Q: Which surface does the binder cover? The target is a DUF1828 domain-containing protein from Aeromonadaceae, and the design is a 63-residue minibinder.

Target sequence: MLNRQCDYVLTGESPVHAHIVVNPTGWLEVEIAERGQCFVAELDKVFFRRGEQGMQLVCECAARQVSLSLESQDAFELYRMIDDARQELECLMCDL

Starting binder: SPEEEEIDEFRQAYRIVKEALEESGSKEEVIERLEEAAEGDPFFAELLKDIFESLIAEIEEQQ

Predicted structure:
Amino acid sequence: MLNRQCDYVLTGESPVHAHIVVNPTGWLEVEIAERGQCFVAELDKVFFRRGEQGMQLVCECAARQVSLSLESQDAFELYRMIDDARQELECLMCDL
Amino acid sequence: SPEEEEIDEFRQAYRIVKEALEESGSKEEVIERLEEAAEGDPFFAELLKDIFESLIAEIEEQQ
């Protein structure tokens, strides 16, 4: 199983960079260097919703939500990676 | 789950585009179906269009 990695410029007041790893064992790993922020979320606990100028990735981490604003094409690329990883995980769980 | 499909903007839109691709015999039919599904919602119309164009570009790259 291979991790998928991507780098996006988040939209908003200040452009910051997000390094995102889609871990096929069921995790999304996010690092935003400009903010010193790192977190992980379960792939089943993330989703996309409308933002003001594109899409938001919403991550439900423990008892809070973290939202990342992305241009629509970046968000769709990430959605595809997440959806593919979810499907791979479901297939592996069925084979076990 | 059904709840994730209803909340996630891409899951619903992606399903609509995939169904249109499967049920249509031409690109023009797909476009007509997507315009109908958008029902005058400009954000949703653009989302459907972006997904459609991304999927077509991938198919063309693999050919």
């Amino acid at each position: 199983m291979l991790n998928r990695q991507c780098d996006y410029v988040l939209t908003g007041e200040s452009p910051v960079h997000a390094h995102i790893v889609v871990n096929p064992t069921g995790w999304l790993e996010v690092e935003i260097a400009e903010r010193g922020q790192c977190f992980v979320a379960e792939l089943d606990k993330v989703f996309f919703r409308r933002g003001e100028q594109g899409m938001q990735l919403v991550c439900e981490c423990a008892a809070r939500q973290v939202s990342l604003s992305l241009e629509s094409q970046d968000a769709f690329e990430l959605y595809r990676m997440i959806d593919d990883a979810r499907q791979e995980l479901e297939c592996l769980m069925c084979d076990l | 789950s059904p709840e994730e499909e209803e909340i996630d903007e891409f899951r619903q839109a992606y399903r609509i585009v995939k169904e249109a691709l499967e049920e249509s015999g031409s690109k023009e039919e797909v476009i007509e179906r997507l315009e109908e599904a958008a029902e005058g919602d400009p954000f949703f119309a653009e989302l459907l269009k972006d997904i459609f164009e991304s999927l077509i570009a991938e198919i063309e790259e693999q050919q």

A: It covers one face of a target helix and the neighboring strands, where aromatic side chains and a methionine lie among arginines. The binder meets them mainly with helices 1 and 3. Every structure and outcome here is a computed prediction, not a laboratory measurement. Each trial changes the best binder so far, the baseline, and is compared with it.

Q: What does Arg11Trp/Phe44Tyr/Ile51Met/Glu58Ala do?

A: It is predicted to diminish binding. In the baseline's helix 3, Ile51 rests on target Phe76 and Glu58 forms a salt bridge with target Arg80. Alanine cannot keep that bridge, which may matter, but the variant cannot be placed reliably.

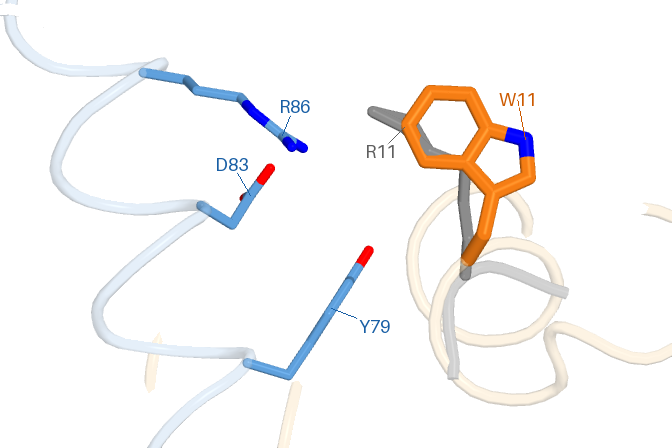
Arg11Trp near target Tyr79, Asp83 and Arg86, with the old side chain gray, the new one orange and target residues blue. Here and below, any dashes link polar atoms that lie close in one sampled model; the description keeps to bonds found in a majority of the models.

Q: And Arg11Gln alone?

A: Predicted binding holds steady, so the baseline stays. Glutamine removes a positive charge from helix 1 near target Arg86, but only grazes target Tyr79, and binder Ile7 loses touch with target Phe47.

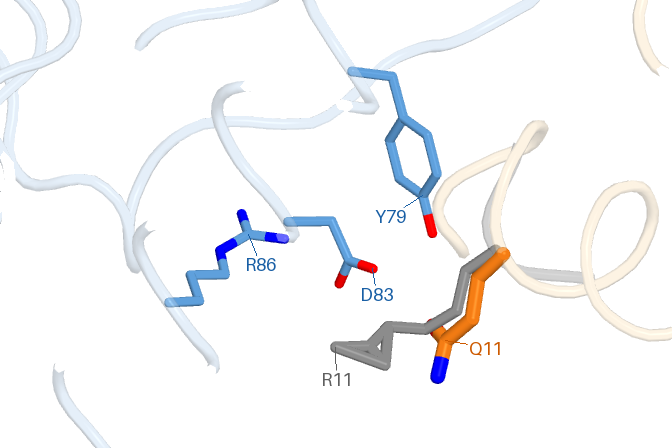
Arg11Gln near target Tyr79, Asp83 and Arg86.

Q: What about Ile7Arg, also in helix 1?

A: This change is predicted to boost binding and enters the baseline. Arginine lies against target Phe47, as isoleucine did, and adds a salt bridge to target Glu60. Its long stem and charged tip seem to suit both neighbors.

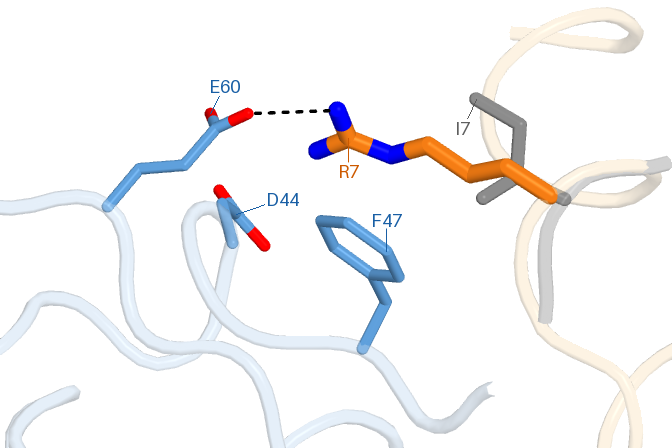
Ile7Arg with target Asp44, Phe47 and Glu60.

Q: How does Arg7Ser/Asp41Trp/Asp50Lys fare?

A: Binding is expected to diminish. Serine gives up the bridge to target Glu60, and tryptophan in the binder's loop touches target Arg50 without aspartate's charge pairing. A new hydrogen bond from Lys50 to target Gln73 apparently cannot compensate.

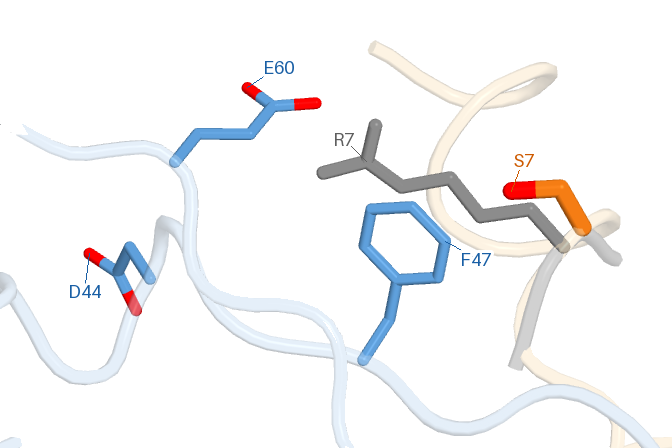
Arg7Ser with target Asp44, Phe47 and Glu60.

Q: What happens with Glu9Arg?

A: It is predicted to diminish binding sharply. Glu9, in helix 1, makes a backbone hydrogen bond with target Phe48 and a salt bridge with target Arg50. Reversing the charge plausibly turns attraction into repulsion, though the variant's placement is uncertain.

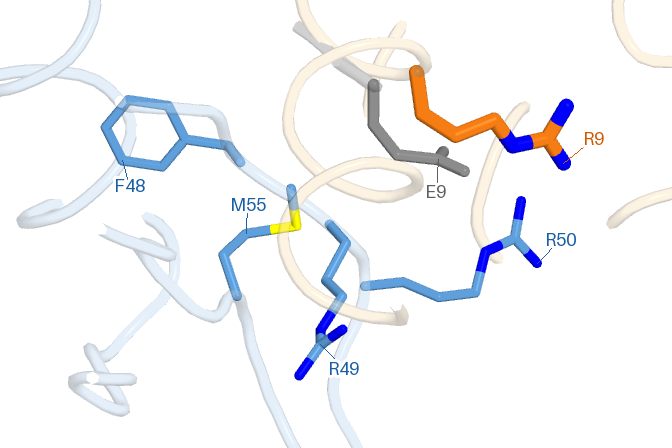
Glu9Arg laid onto the baseline pose, with target Phe48, Arg49, Arg50 and Met55.

Q: And Asp8Ile/Ile51Tyr/Ser54Asp/Glu58Asp?

A: Predicted binding is greatly diminished, with no dependable arrangement to inspect. In the baseline, Asp8 hydrogen-bonds to the backbone of target Phe48, Ile51 and Ser54 touch target Phe76, and Glu58 pairs with target Arg80. Extra bulk and charge beside that Phe76 ring may fit poorly, but no change is isolated.

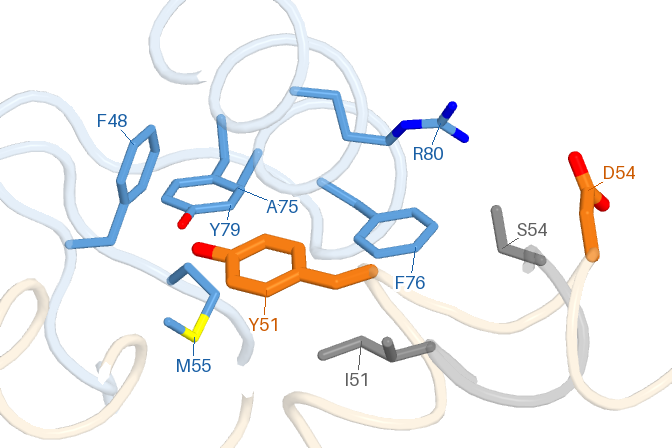
Ile51Tyr/Ser54Asp laid onto the baseline pose, with target residues including Phe76, Tyr79 and Arg80.

Q: What does Tyr14Ile do?

A: It leaves predicted binding about level and is not kept. Tyrosine reaches from helix 1 to target Phe76, Tyr79 and Arg80. Isoleucine retains both aromatic partners, suggesting that a smaller nonpolar side chain can serve here.

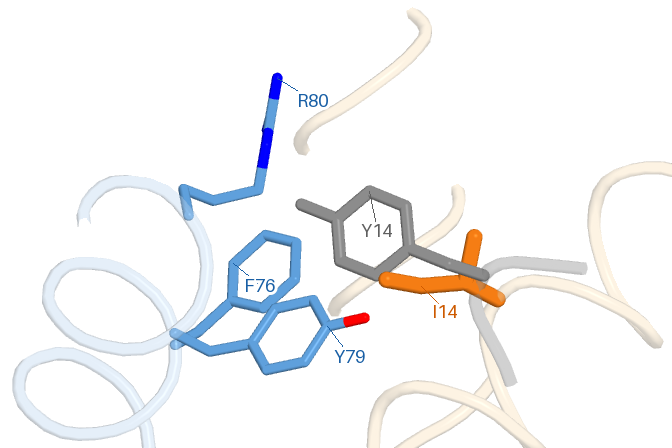
Tyr14Ile with target Phe76, Tyr79 and Arg80.

Q: What comes of Arg11Pro?

A: It is predicted to boost binding greatly and joins the baseline. Proline keeps the contact with target Tyr79 and removes the like charge near target Arg86. Binder Phe43, Leu47 and Asp50 gain contacts with target Gly54, Met55 and Ser72, respectively. Glutamine removed the same charge without benefit, so proline's rigid ring may help by adjusting how the binder sits.

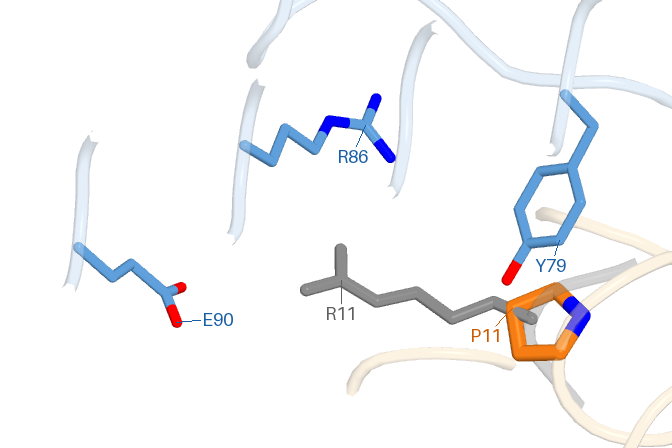
Arg11Pro with target Tyr79, Arg86 and Glu90.

Q: How about Arg7Lys/Glu46Asp/Asp50Asn/Ser54Arg?

A: These changes are expected to diminish binding severely. Lysine preserves the bridge to target Glu60, but Arg54, while still touching target Phe76, brings positive charge near target Arg80. Binder Glu9 also loses its bridge to target Arg50, and Pro11 leaves target Tyr79. Any of these could contribute.

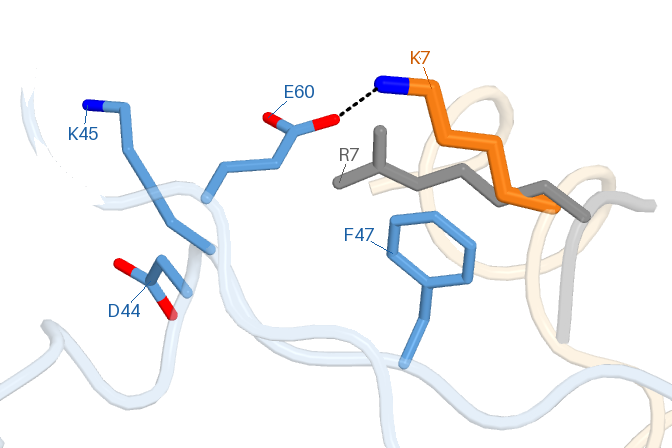
Arg7Lys with target Asp44, Lys45, Phe47 and Glu60.

Q: And Arg7Asn/Glu9Trp/Phe44Trp/Leu47Lys?

A: Modelled binding diminishes steeply, and the binder's position is unresolved. The new side chains cannot make the salt bridges to target Glu60 and Arg50, and lysine puts a charge where Leu47 met the nonpolar target Met55. All are plausible costs.

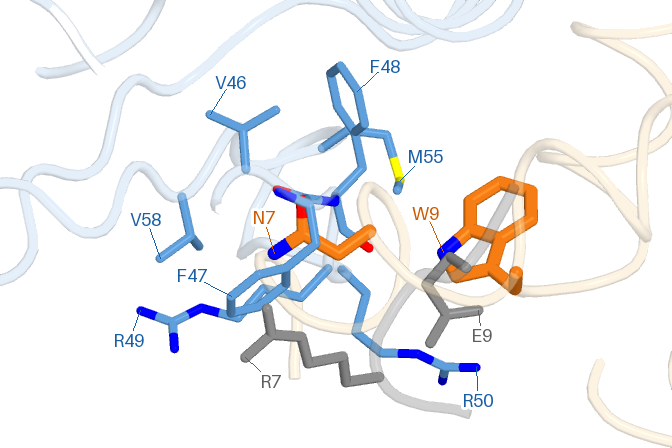
Arg7Asn/Glu9Trp laid onto the baseline pose, with target residues including Phe47, Arg50 and Met55.

Q: What follows from Arg7Glu/Asp8Ser/Phe10Ile/Glu58Gln?

A: The set is predicted to diminish binding. Ile10 keeps phenylalanine's partners, and Ser8 still bonds to the backbone of target Phe48. However, position 7 loses target Phe47 and Glu60, the bridge to target Arg80 becomes a hydrogen bond, and binder Glu9 loses its backbone bond. Lost charge pairing may be part of the reason.

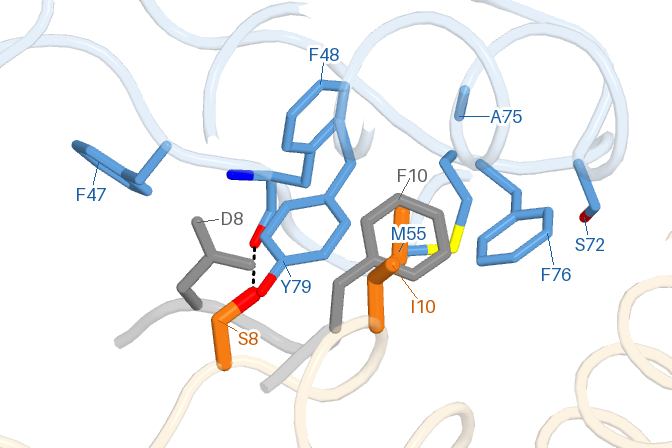
Asp8Ser/Phe10Ile with target residues including Phe48, Ala75, Phe76 and Tyr79.

Q: What about Gln62Ala?

A: Predicted binding is essentially unchanged, and the baseline stays. Neither side chain, near the end of helix 3, makes lasting contact with the target.

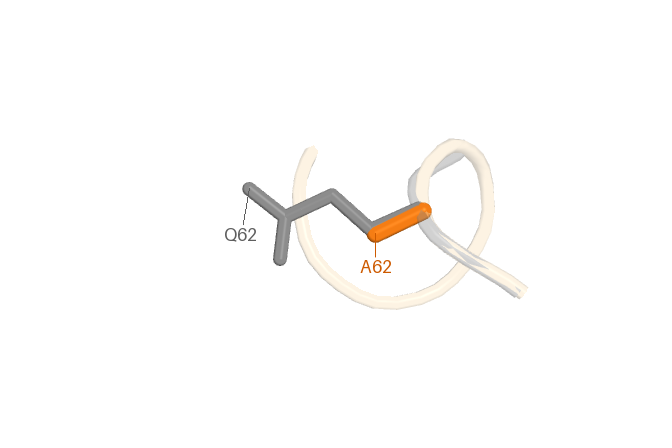
Gln62Ala, with no target residue close enough to draw.

Q: How does Glu9Met/Phe10Met/Ser54Ile/Gln62Ala do?

A: It is predicted to boost binding, and all four changes carry forward. Met9 lies along target Arg50 in place of the salt bridge and keeps the backbone bond. Met10 retains target Phe48, Ala75, Phe76 and Tyr79 but loses Met55. Ile54 touches target Gln73 as well as Phe76, while Ala62 stays clear. Better nonpolar packing is a reasonable reading of the group's effect.

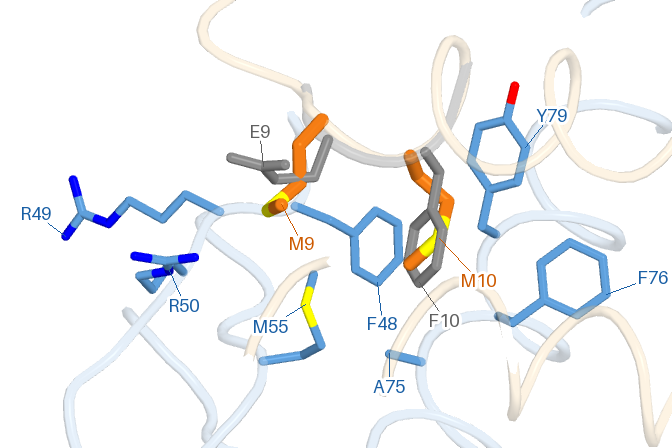
Glu9Met/Phe10Met with target residues including Phe48, Arg50, Phe76 and Tyr79.

Q: And Met9Glu/Pro11Gly/Ser24Gly/Ile54Arg?

A: Binding is predicted to stay much the same, so none is kept. Glu9 regains the bridge to target Arg50, Gly11 only brushes target Tyr79, and Gly24 sits in a loop off the interface. Arg54 stays on target Phe76 and hydrogen-bonds to target Gln73. Gains and losses may cancel, and arginine at 54 appears tolerable in this setting.

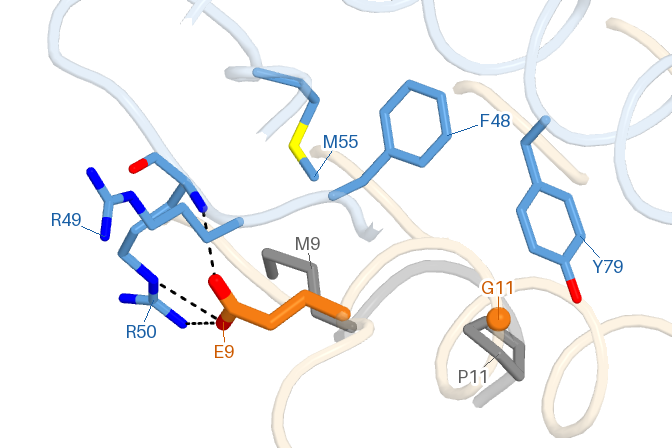
Met9Glu/Pro11Gly with target Phe48, Arg49, Arg50, Met55 and Tyr79.

Q: What does Leu55Asp do?

A: The prediction is diminished binding. This helix 3 position trades contact with target Phe76 for a salt bridge to target Arg80. Covering the aromatic ring seems worth more here than another charge pair.

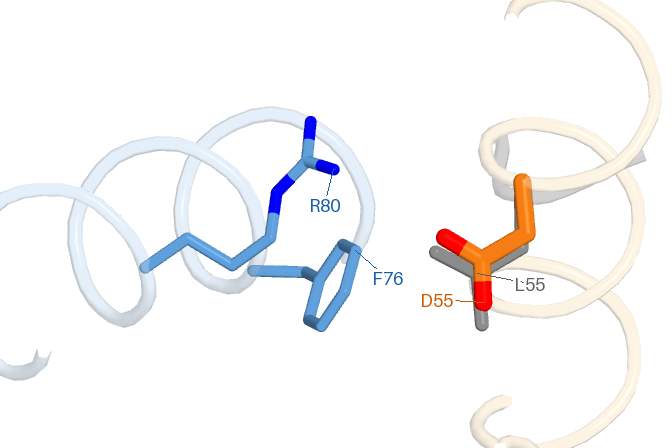
Leu55Asp with target Phe76 and Arg80.

Q: And Asp8Val?

A: Computed binding hardly moves, and the baseline stands. Valine loses aspartate's contact with target Phe47 and its bond to target Phe48, and binder Met9 loses its own backbone bond to that residue. These strand contacts therefore look dispensable in this design.

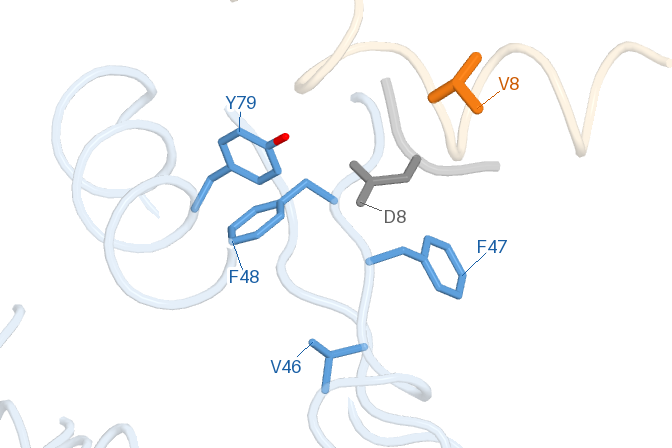
Asp8Val with target Val46, Phe47, Phe48 and Tyr79.

Q: What happens with Met9Phe/Met10Ile/Ile54Asp?

A: Together they are predicted to diminish binding heavily, leaving no trustworthy pose. Stiffer side chains replace the flexible methionines against target Arg50 and the aromatic patch, and a charge replaces isoleucine beside target Phe76. The latter echoes Leu55Asp, but its share is unknown.

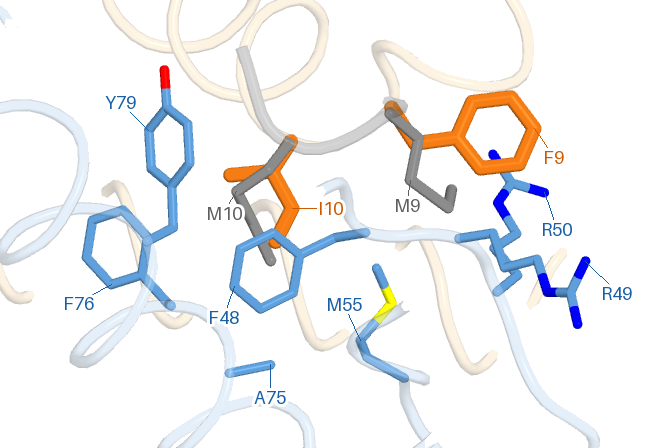
Met9Phe/Met10Ile laid onto the baseline pose, with target residues including Phe48, Arg50 and Phe76.

Q: How about Arg7Asn/Pro11Met/Tyr14Ile/Glu58Arg?

A: Expected binding diminishes drastically. The changes remove the salt bridge partners of target Glu60 and Arg80, along with the proline on target Tyr79. Tyr14Ile was neutral earlier, so the others are likelier causes, though the new contacts cannot be established.

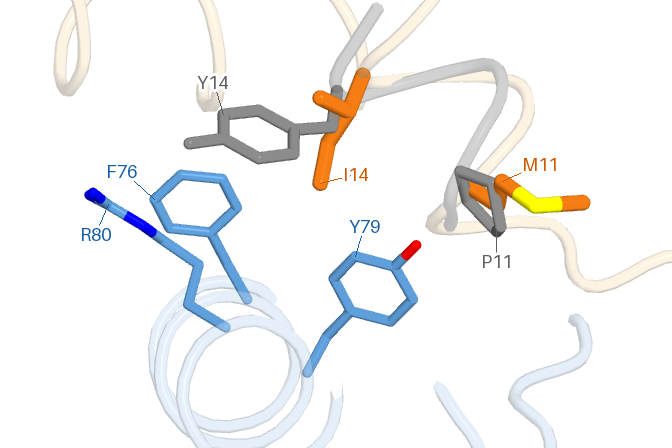
Pro11Met/Tyr14Ile laid onto the baseline pose, with target Phe76, Tyr79 and Arg80.

Q: What does Pro2Asn/Asp8Gln/Asp50Ile do?

A: It is predicted to boost binding and becomes the baseline. Position 2 remains off the interface, while Gln8 and Met9 give up their hydrogen bonds to target Phe48. In helix 3, Ile50 touches target Ser72 and Gln73, as aspartate did. The contacts do not explain the gain.

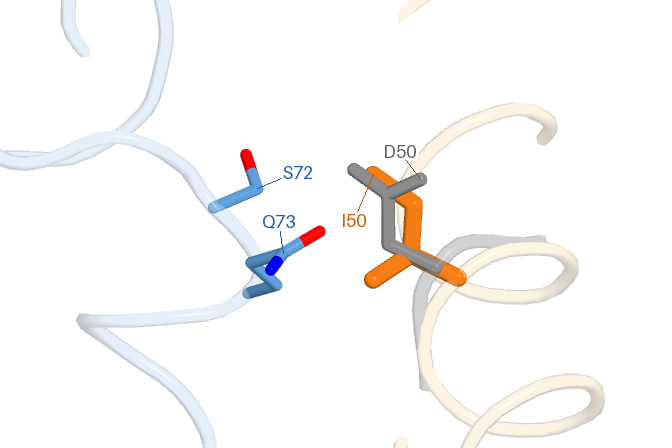
Asp50Ile with target Ser72 and Gln73.

Q: Which design is best overall?

A: The one carrying Pro2Asn/Ile7Arg/Asp8Gln/Glu9Met/Phe10Met/Arg11Pro/Asp50Ile/Ser54Ile/Gln62Ala. It is predicted to bind far better than the starting binder, and its interface is modelled with confidence.

Final binder: SNEEEERQMMPQAYRIVKEALEESGSKEEVIERLEEAAEGDPFFAELLKIIFEILIAEIEEAQ

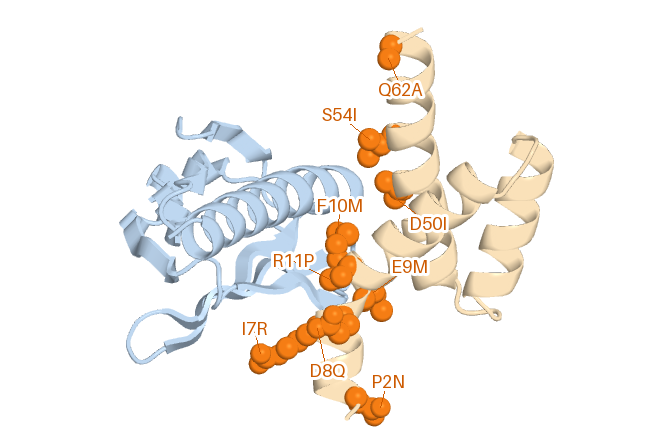
The final complex, with the target pale blue, the binder pale orange and side chains that differ from the start as orange spheres.

Q: What does this target want from a binder?

A: The predictions favor largely nonpolar cover for target Phe76 and Tyr79, supplied by binder Met10, Pro11, Tyr14, Ile51, Ile54 and Leu55. Binder Phe43 and Leu47 cover target Met55, and Ile50 lies over target Ser72 and Gln73. Around this core, they favor complementary charges: Arg7, Asp41 and Glu58 facing target Glu60, Arg50 and Arg80, respectively. Arg7, Pro11 and Leu55 have the clearest support, from single changes. Position 9 accommodates methionine or glutamate, position 14 accepts isoleucine, and positions 8 and 62 look tolerant.

The predictions disfavor arginine at 9 and aspartate at 55, even though the latter makes a salt bridge. Less certainly, since the evidence comes from combined changes, they also disfavor aspartate at 54, short or acidic side chains at 7, and giving up glutamate at 58.